# Designing a minibinder against a Flavobacterium Bet v I/Major latex protein domain

## The starting interface

The starting design was a 91-residue minibinder that lay with its second and third helices against a Bet v I/Major latex protein domain-containing protein from Flavobacterium. All structures and binding outcomes described here were computed, not measured.

Target sequence: MRKIVLLLFIATITSCKTKEKSMKEIQSKVTTTNIVAVKTSEVWKKLVAFGGTDKFVPDLIERVSVKGNSVGAVRTIYLKGGGEIVEELTEIDSKNHKMEFIILSTPMPITNYTGIFEISKAAENSCEVTFTSKYKTYSENEKEMESVIKGFQETFISNLDK

Starting design: MFDDDDDRRRRRLRRERRRLRRRIRRLAKKLEKKGNKTAVQKKLMKVAYKFDNPDGDDDDDDDDDDDALERFLRFLEFLANLMEAALAAAA

Here is the predicted structure of the unmutated complex.
Amino acid sequence: MRKIVLLLFIATITSCKTKEKSMKEIQSKVTTTNIVAVKTSEVWKKLVAFGGTDKFVPDLIERVSVKGNSVGAVRTIYLKGGGEIVEELTEIDSKNHKMEFIILSTPMPITNYTGIFEISKAAENSCEVTFTSKYKTYSENEKEMESVIKGFQETFISNLDK
Amino acid sequence: MFDDDDDRRRRRLRRERRRLRRRIRRLAKKLEKKGNKTAVQKKLMKVAYKFDNPDGDDDDDDDDDDDALERFLRFLEFLANLMEAALAAAA
């Protein structure tokens, strides 16, 4: 009788600890910076147009459609395996070459995504592009999601000369 | 009585995990055979390898948190869909 009571008590304590640790949302920030061998004005025009993602990440993106222009523009990104990501352009700072967008809808297991592009170190025929992603995900997926996002950012920037 | 619902959910989640790991393994092998890989393709491969080789603990006693497992399965499904897209691009 005493052994059974001890076993039940131990099992109860263990179960409670495990459940509490699994509910944690994590804020993530992933940043990629690279050189693009195209002048600033050309890269900026591509970013603000809010299209062309099928050329920047042809591995994953079938096509993109854009409704509107400037702040408030909405793009729908159609993935090659099916599924869609819907994004809204939320800020444009042409003086500093900084643009922000958010995800309205995605099959990704993330929430509260903000994307930020910034162009710096302009030269006659090149510039430095920084792509930052801020989002929430659950701790179970933190490192792997950051790796996938990093790869997406790197591929995107590498094709901005197309 | 309350244990029955938890047991059914846990068994379903474990079956889904096995199915998704097999799918990811198959997709990873196909993607590995591709030549010039982009940054995103390399990252997808690296993440897929991590889930295929977790030191054989996949089928072992892993019943700590069914909610965490369900969130992990949604990530595995997303990963598999991305890998499938990457393979379609190479076709």

Helix 2 of the binder ran along a helical stretch of the target, from Glu144 to Thr155, and also touched the loop carrying target Asp59. Helix 3 placed Arg71 against target Glu140, and Phe75 and Phe78 against a nonpolar patch around target Pro109 and Met145. Its far end rested on target Leu60 and Lys80. Each candidate was made from, and compared with, the best design so far, called the baseline.

## Helix 2 and the loop before helix 3

Our model estimated that Lys43→Asn, in helix 2, did not appreciably change binding. The lysine had packed against target Ser147 and Gly151. The shorter asparagine kept both contacts and added a hydrogen bond to the Ser147 backbone, while binder Ala68 lost its packing on target Glu140. With no net gain, the mutation was not retained.

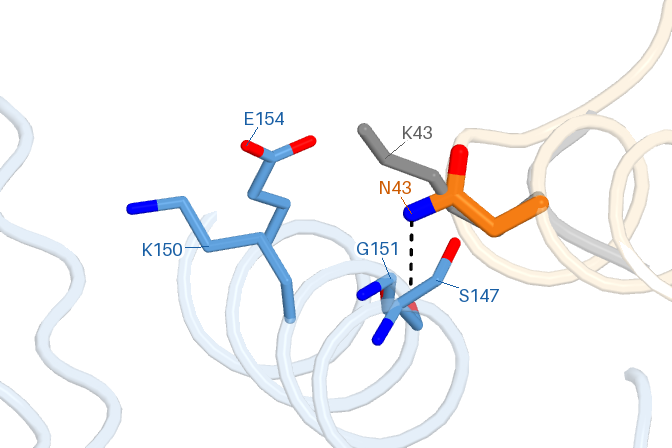
Lys43→Asn near target Ser147 and Gly151, with the old side chain in gray, the new one in orange and target residues in blue. Only one of the repeated predictions is pictured each time, with dashes for its possible hydrogen bonds; a bond that most other predictions lack is treated as absent in the text.

Together, Val40→Leu in helix 2 and Asp65→Ser in the loop before helix 3 were predicted to leave binding about where it was. Leucine reached target Leu60 and stayed on Gly151, giving up valine's packing on Asp59, Phe152 and Thr155. Serine lost the aspartate's hydrogen bond to target Ser22 and found no steady partner. The pair could have been individually neutral or mutually cancelling, and the baseline stood.

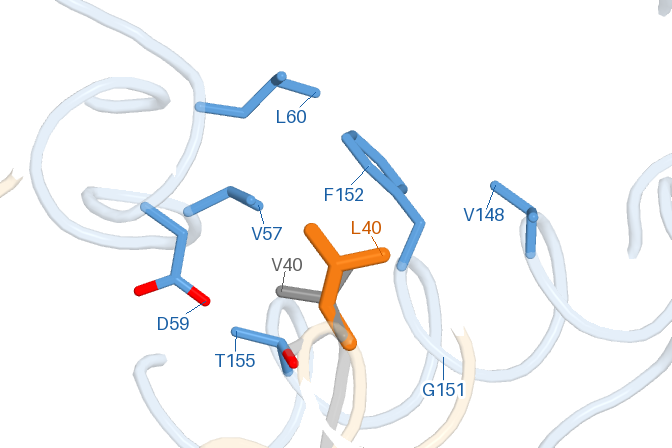
Val40→Leu among target Asp59, Leu60, Gly151, Phe152 and Thr155.

The Asp65→Pro mutant was expected to bind less avidly than the baseline. Proline brushed target Met23 but could not replace the hydrogen bond to Ser22, and binder Val40 and Leu44 lost packing on target Phe152 and Val148, respectively. Its rigid ring may have altered the loop enough to affect how the helices sat. Asp65 was kept.

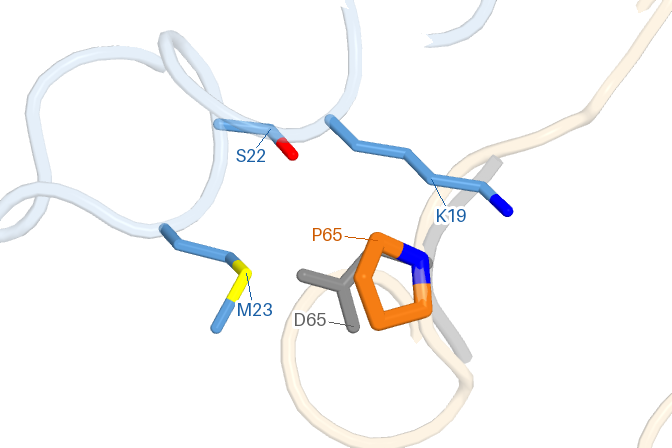
Asp65→Pro near target Ser22 and Met23, with the old binder laid onto the new pose.

## Facing the target's loops

Predicted affinity for the Ala85→Val variant fell sharply. The alanine, late in helix 3, had rested against target Leu60 and Lys80. The mutant could not be placed reliably on the target, so its contacts offered no explanation. Valine branches right beside the backbone and is less suited to helices, which may have mattered at this close contact. It was discarded.

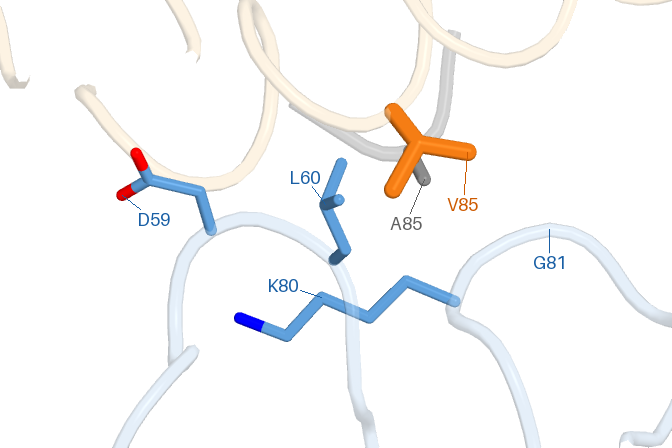
Ala85→Val beside target Leu60 and Lys80.

Our model estimated that Ala85→Tyr, at the same site, greatly diminished binding. Again, no trustworthy arrangement of the complex emerged. A large, rigid aromatic ring was plausibly hard to accommodate where a methyl group had met target Leu60 and Lys80, and the alanine stayed.

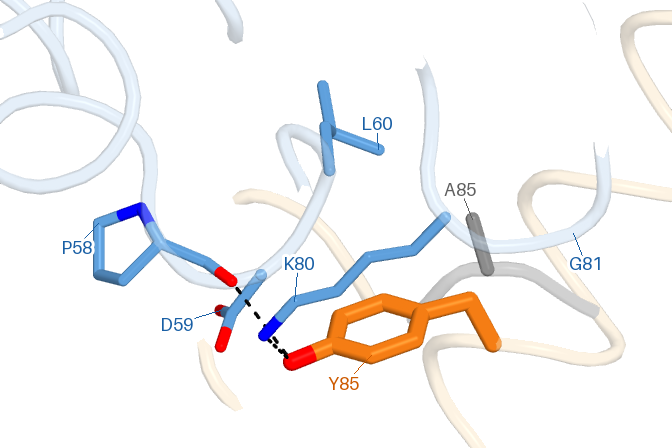
Ala85→Tyr with target Asp59, Leu60 and Lys80.

Against the baseline, Gln41→Glu in helix 2 was predicted to leave binding essentially unchanged. Both side chains packed on target Asp59, although glutamate brought a second negative charge close to it. Any repulsion was apparently small or offset, but there was no benefit either, and glutamine was kept.

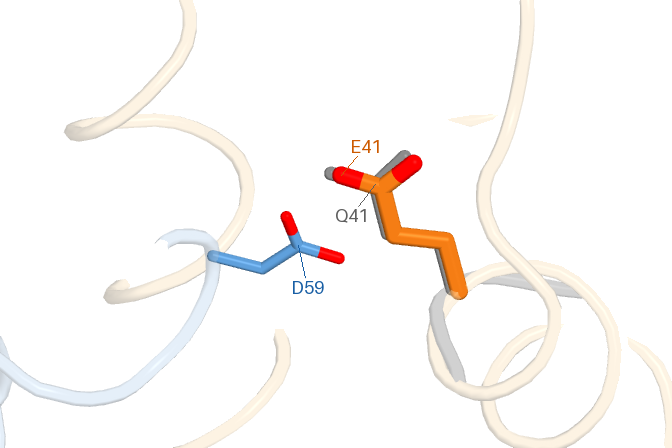
Gln41→Glu next to target Asp59.

The Phe78→Arg mutant was expected to bind far less avidly than the baseline. The phenylalanine had projected from helix 3 onto target Met108, Pro109 and Met145, and without it the binder's placement became uncertain. These nonpolar residues suit an aromatic ring and offer little to compensate a charge taken out of water, which probably explained the loss. Phe78 remained.

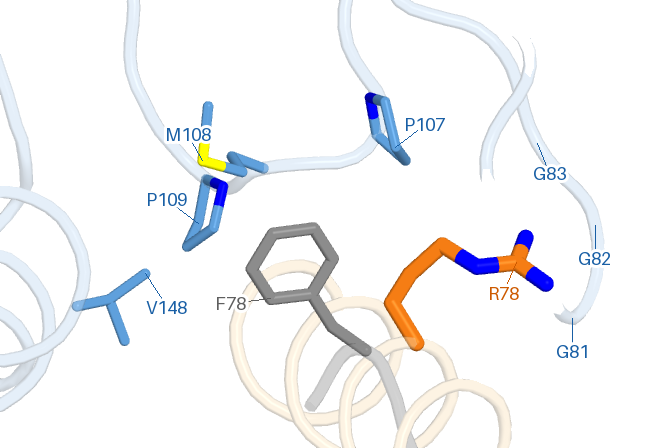
Phe78→Arg near target Pro107, Met108, Pro109 and Val148.

## The start of helix 2

Predicted affinity for the variant carrying Val40→Leu alone went up. Leucine gave up valine's packing on target Phe152 and Thr155 but reached Leu60, while staying against Asp59 and Gly151. The backbone kept its hydrogen bond to target Thr155 and gained one to the Gly151 backbone. The longer, flexible side chain may have seated the helix more snugly. This candidate became the baseline, and its result suggested that Asp65→Ser had masked a gain in the earlier pair.

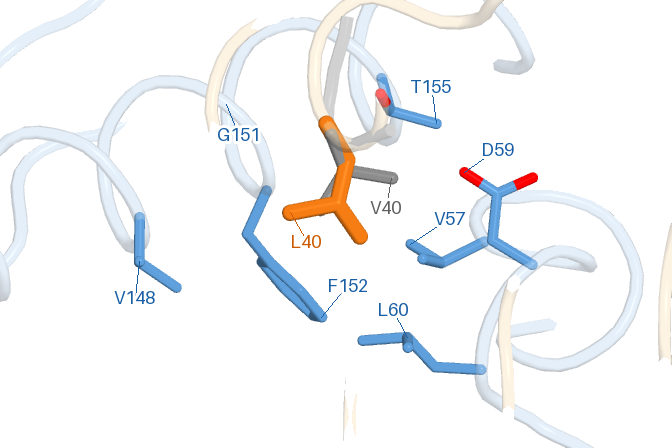
Val40→Leu with target Asp59, Leu60, Gly151 and Thr155.

Our model estimated that Leu40→Phe diminished binding. The ring restored packing on target Phe152 and Thr155, but the Leu60 contact and the backbone hydrogen bond to Gly151 both disappeared. Binder Ala39 also came off target Glu154. Phenylalanine thus resembled valine in its contacts, suggesting that leucine's shape mattered more than nonpolar bulk. Leu40 was kept.

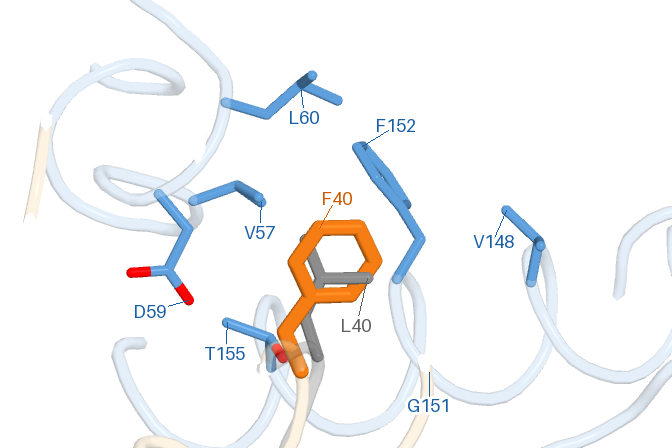
Leu40→Phe among target Leu60, Gly151, Phe152 and Thr155.

Combining Thr38→Ser, just before helix 2, with Ala68→Asp, in helix 3, was predicted to yield a poorer binder. Serine preserved the hydrogen bond to target Asp59 but lacked threonine's packing on Asp59 and Thr155. Aspartate, like the alanine, only grazed target Glu140, yet the salt bridge from binder Arg71 to that glutamate was lost, as was the backbone bond from Leu40 to target Gly151. Either the missing methyl group or the added negative charge could have been responsible, and neither mutation was adopted.

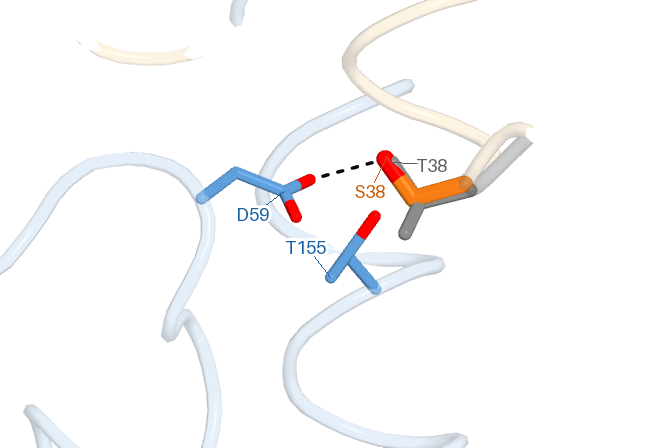
Thr38→Ser beside target Asp59 and Thr155.

## Along the target's helical face

The Phe72→Arg mutant was expected to bind more avidly than the baseline. The phenylalanine, in helix 3, had made only glancing contact with target Glu140 and Asn141. Arginine formed a salt bridge with target Glu144 and a hydrogen bond to the Glu140 backbone. The same substitution that had been so costly at the nonpolar patch here met an acidic surface, which likely favored a long, positively charged side chain. Arg72 joined Leu40 in the baseline.

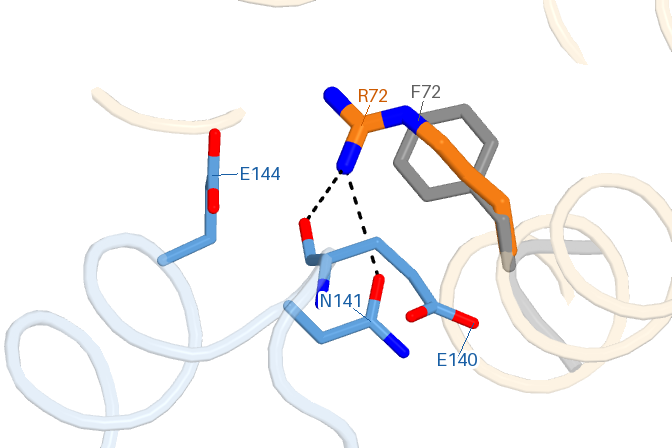
Phe72→Arg facing target Glu140, Asn141 and Glu144.

Predicted affinity for the variant with both Lys43→Asn and Lys50→Ser, in helix 2, rose. Asn43 again hydrogen-bonded to the backbone of target Ser147 and packed on Ser147 and Gly151, while dropping the lysine's contact with Lys150. Lys50 had by then only a marginal contact with target Glu144, and serine made no lasting one. Asn43 alone had been neutral in the starting design and Ser50 was never tested alone, so the gain could not be assigned to either. Both were carried forward.

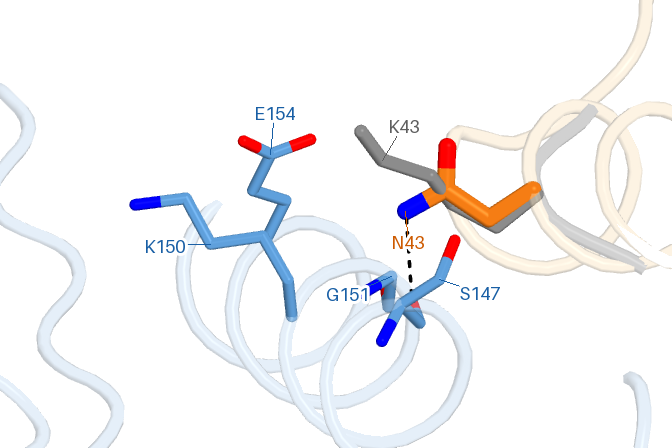
Lys43→Asn with target Ser147, Lys150 and Gly151.

## The ends of helices 2 and 3

Our model estimated that Ala85→Leu made little difference to binding. Leucine packed on target Leu60 and Lys80 just as alanine had, although binder Phe75 lost contact with target Pro109. Size alone therefore seemed not to explain the valine and tyrosine results, though those came from an earlier baseline. Leucine is flexible, favors helices and branches farther from the backbone, which may have let it fit. Ala85 was kept.

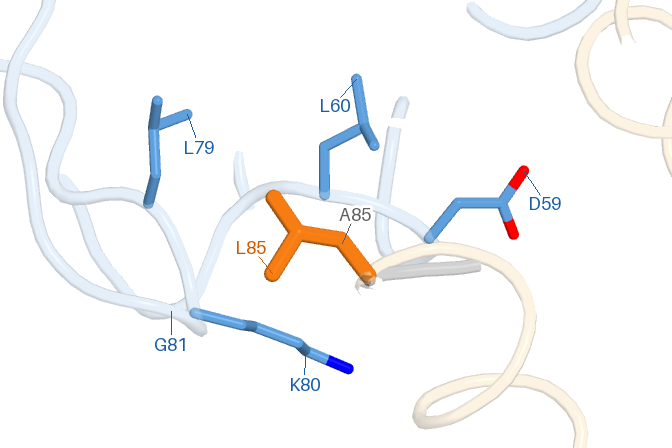
Ala85→Leu near target Leu60 and Lys80, with the old binder laid onto the new pose.

Against the baseline, Phe51→Leu was predicted to give an equivalent binder. This position, in the loop after helix 2, no longer held a steady contact with the target, and leucine only skimmed target Glu144. It appeared too peripheral for the exchange to matter, and the baseline was unchanged.

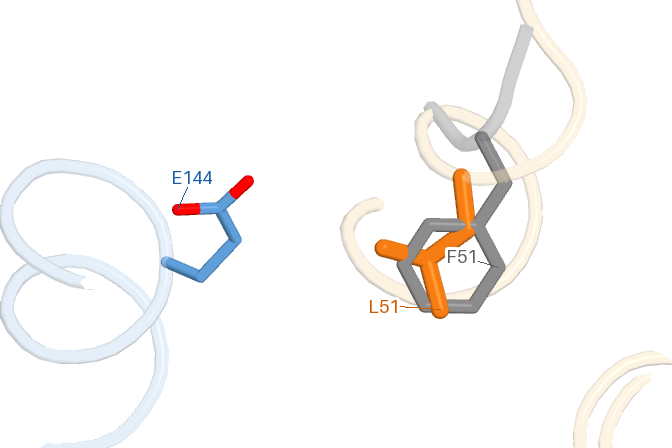
Phe51→Leu near target Glu144.

The double mutant with Leu40→Tyr and Phe75→Tyr was expected to bind much less avidly than the baseline. Tyr40 kept leucine's contacts and added packing on target Asp59 and Phe152. Tyr75, in helix 3, gained a hydrogen bond to target Glu144 but lost Met145, and binder Arg72 lost its bond to the Glu140 backbone. Aromatic bulk at position 40 or a hydroxyl beside the nonpolar patch could each have been costly, but their effects were not separated. Both were rejected.

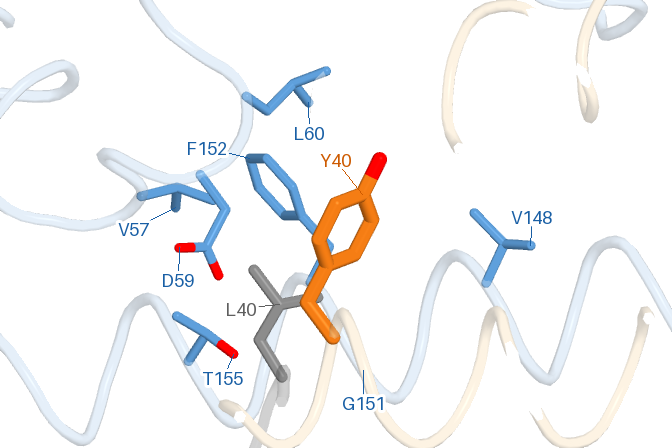
Leu40→Tyr among target Asp59, Leu60, Gly151 and Phe152.

Predicted affinity for the variant combining Ala39→Gly and Glu70→Ala went down. Glycine, early in helix 2, lost alanine's packing on target Glu154, although its backbone hydrogen-bonded to Thr155. Position 70, in helix 3, stayed clear of the target with either side chain. Glycine may have loosened the helix, but an indirect effect of removing the glutamate could not be excluded. The pair was dropped.

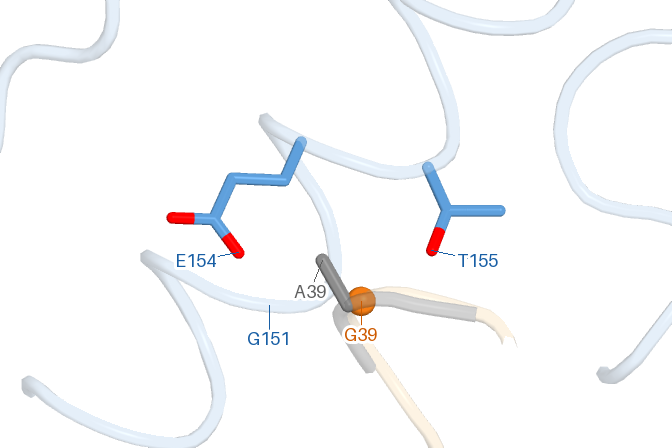
Ala39→Gly near target Glu154 and Thr155, with the old binder laid onto the new pose.

Our model estimated that Ala86→Leu, near the end of helix 3, left binding much the same. Alanine had scarcely reached target Asp59, whereas leucine packed on both Asp59 and Leu60. Binder Gln41 lost its own packing on Asp59, so one contact may simply have replaced another. The mutation was not retained.

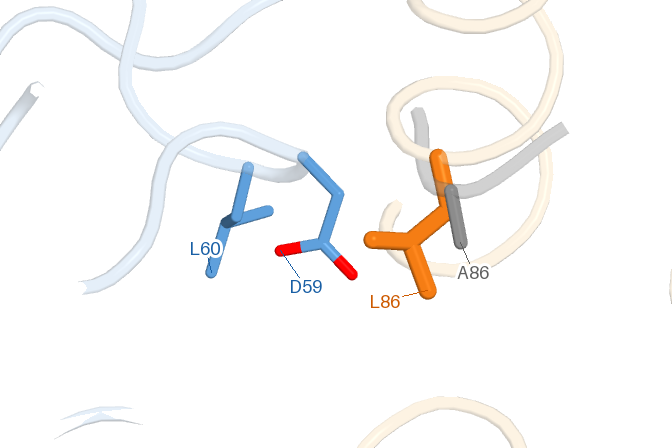
Ala86→Leu beside target Asp59 and Leu60.

Together, Gln41→Ala and Leu82→Lys were predicted to produce a far poorer binder. Alanine gave up the glutamine's hydrogen bond and packing with target Asp59. Lysine, in helix 3, still touched target Leu60 and added hydrogen bonds to the backbone of Lys80 and Gly82. However, the binder shifted on the target, separating its Phe78 from Pro109 and its Arg72 from Asn141. The lost Asp59 bond and the charge placed beside Leu60 were both plausible causes, and neither mutation was kept.

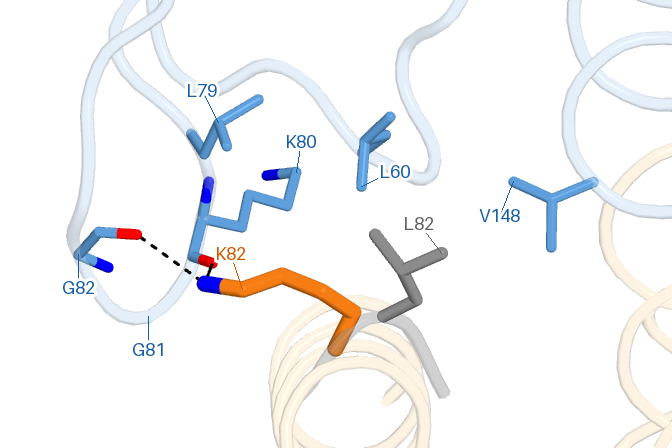
Leu82→Lys near target Leu60, Lys80 and Gly82.

## The final design

The best design carried Val40→Leu, Lys43→Asn, Lys50→Ser and Phe72→Arg. It was predicted to bind far better than the starting design, with a confidently modelled interface.

Final design: MFDDDDDRRRRRLRRERRRLRRRIRRLAKKLEKKGNKTALQKNLMKVAYSFDNPDGDDDDDDDDDDDALERRLRFLEFLANLMEAALAAAA

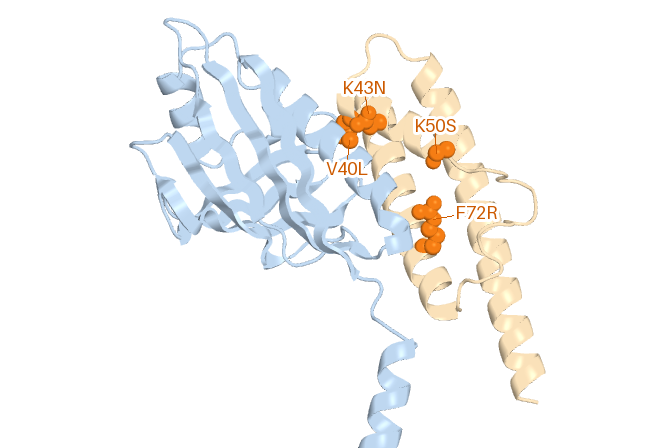
The final complex, with the target in pale blue, the binder in pale orange and the side chains that differ from the start as orange spheres.

## What the target wants from a binder

The predictions favored nonpolar side chains along the middle of the interface. Binder Phe75 and Phe78 covered the patch around target Pro109 and Met145, while Leu40, Leu82 and Ala85 gathered around target Leu60. Leucine was preferred to valine or phenylalanine at position 40, and position 85 accepted alanine or leucine.

At the edges, the predictions favored matched polar partners. Binder Arg71 and Arg72 paired with target Glu140 and Glu144, and Thr38 and Gln41 hydrogen-bonded to target Asp59. Asn43 met the backbone of target Ser147, though its predicted benefit appeared only alongside Ser50.

The clearest choices to avoid were arginine at binder position 78, valine or tyrosine at 85, and proline at 65. Lysine at 82, tyrosine at 40 or 75, and glycine at 39 were suspect but tested only in pairs. New contacts alone did not ensure a predicted gain, particularly when existing ones were lost in exchange.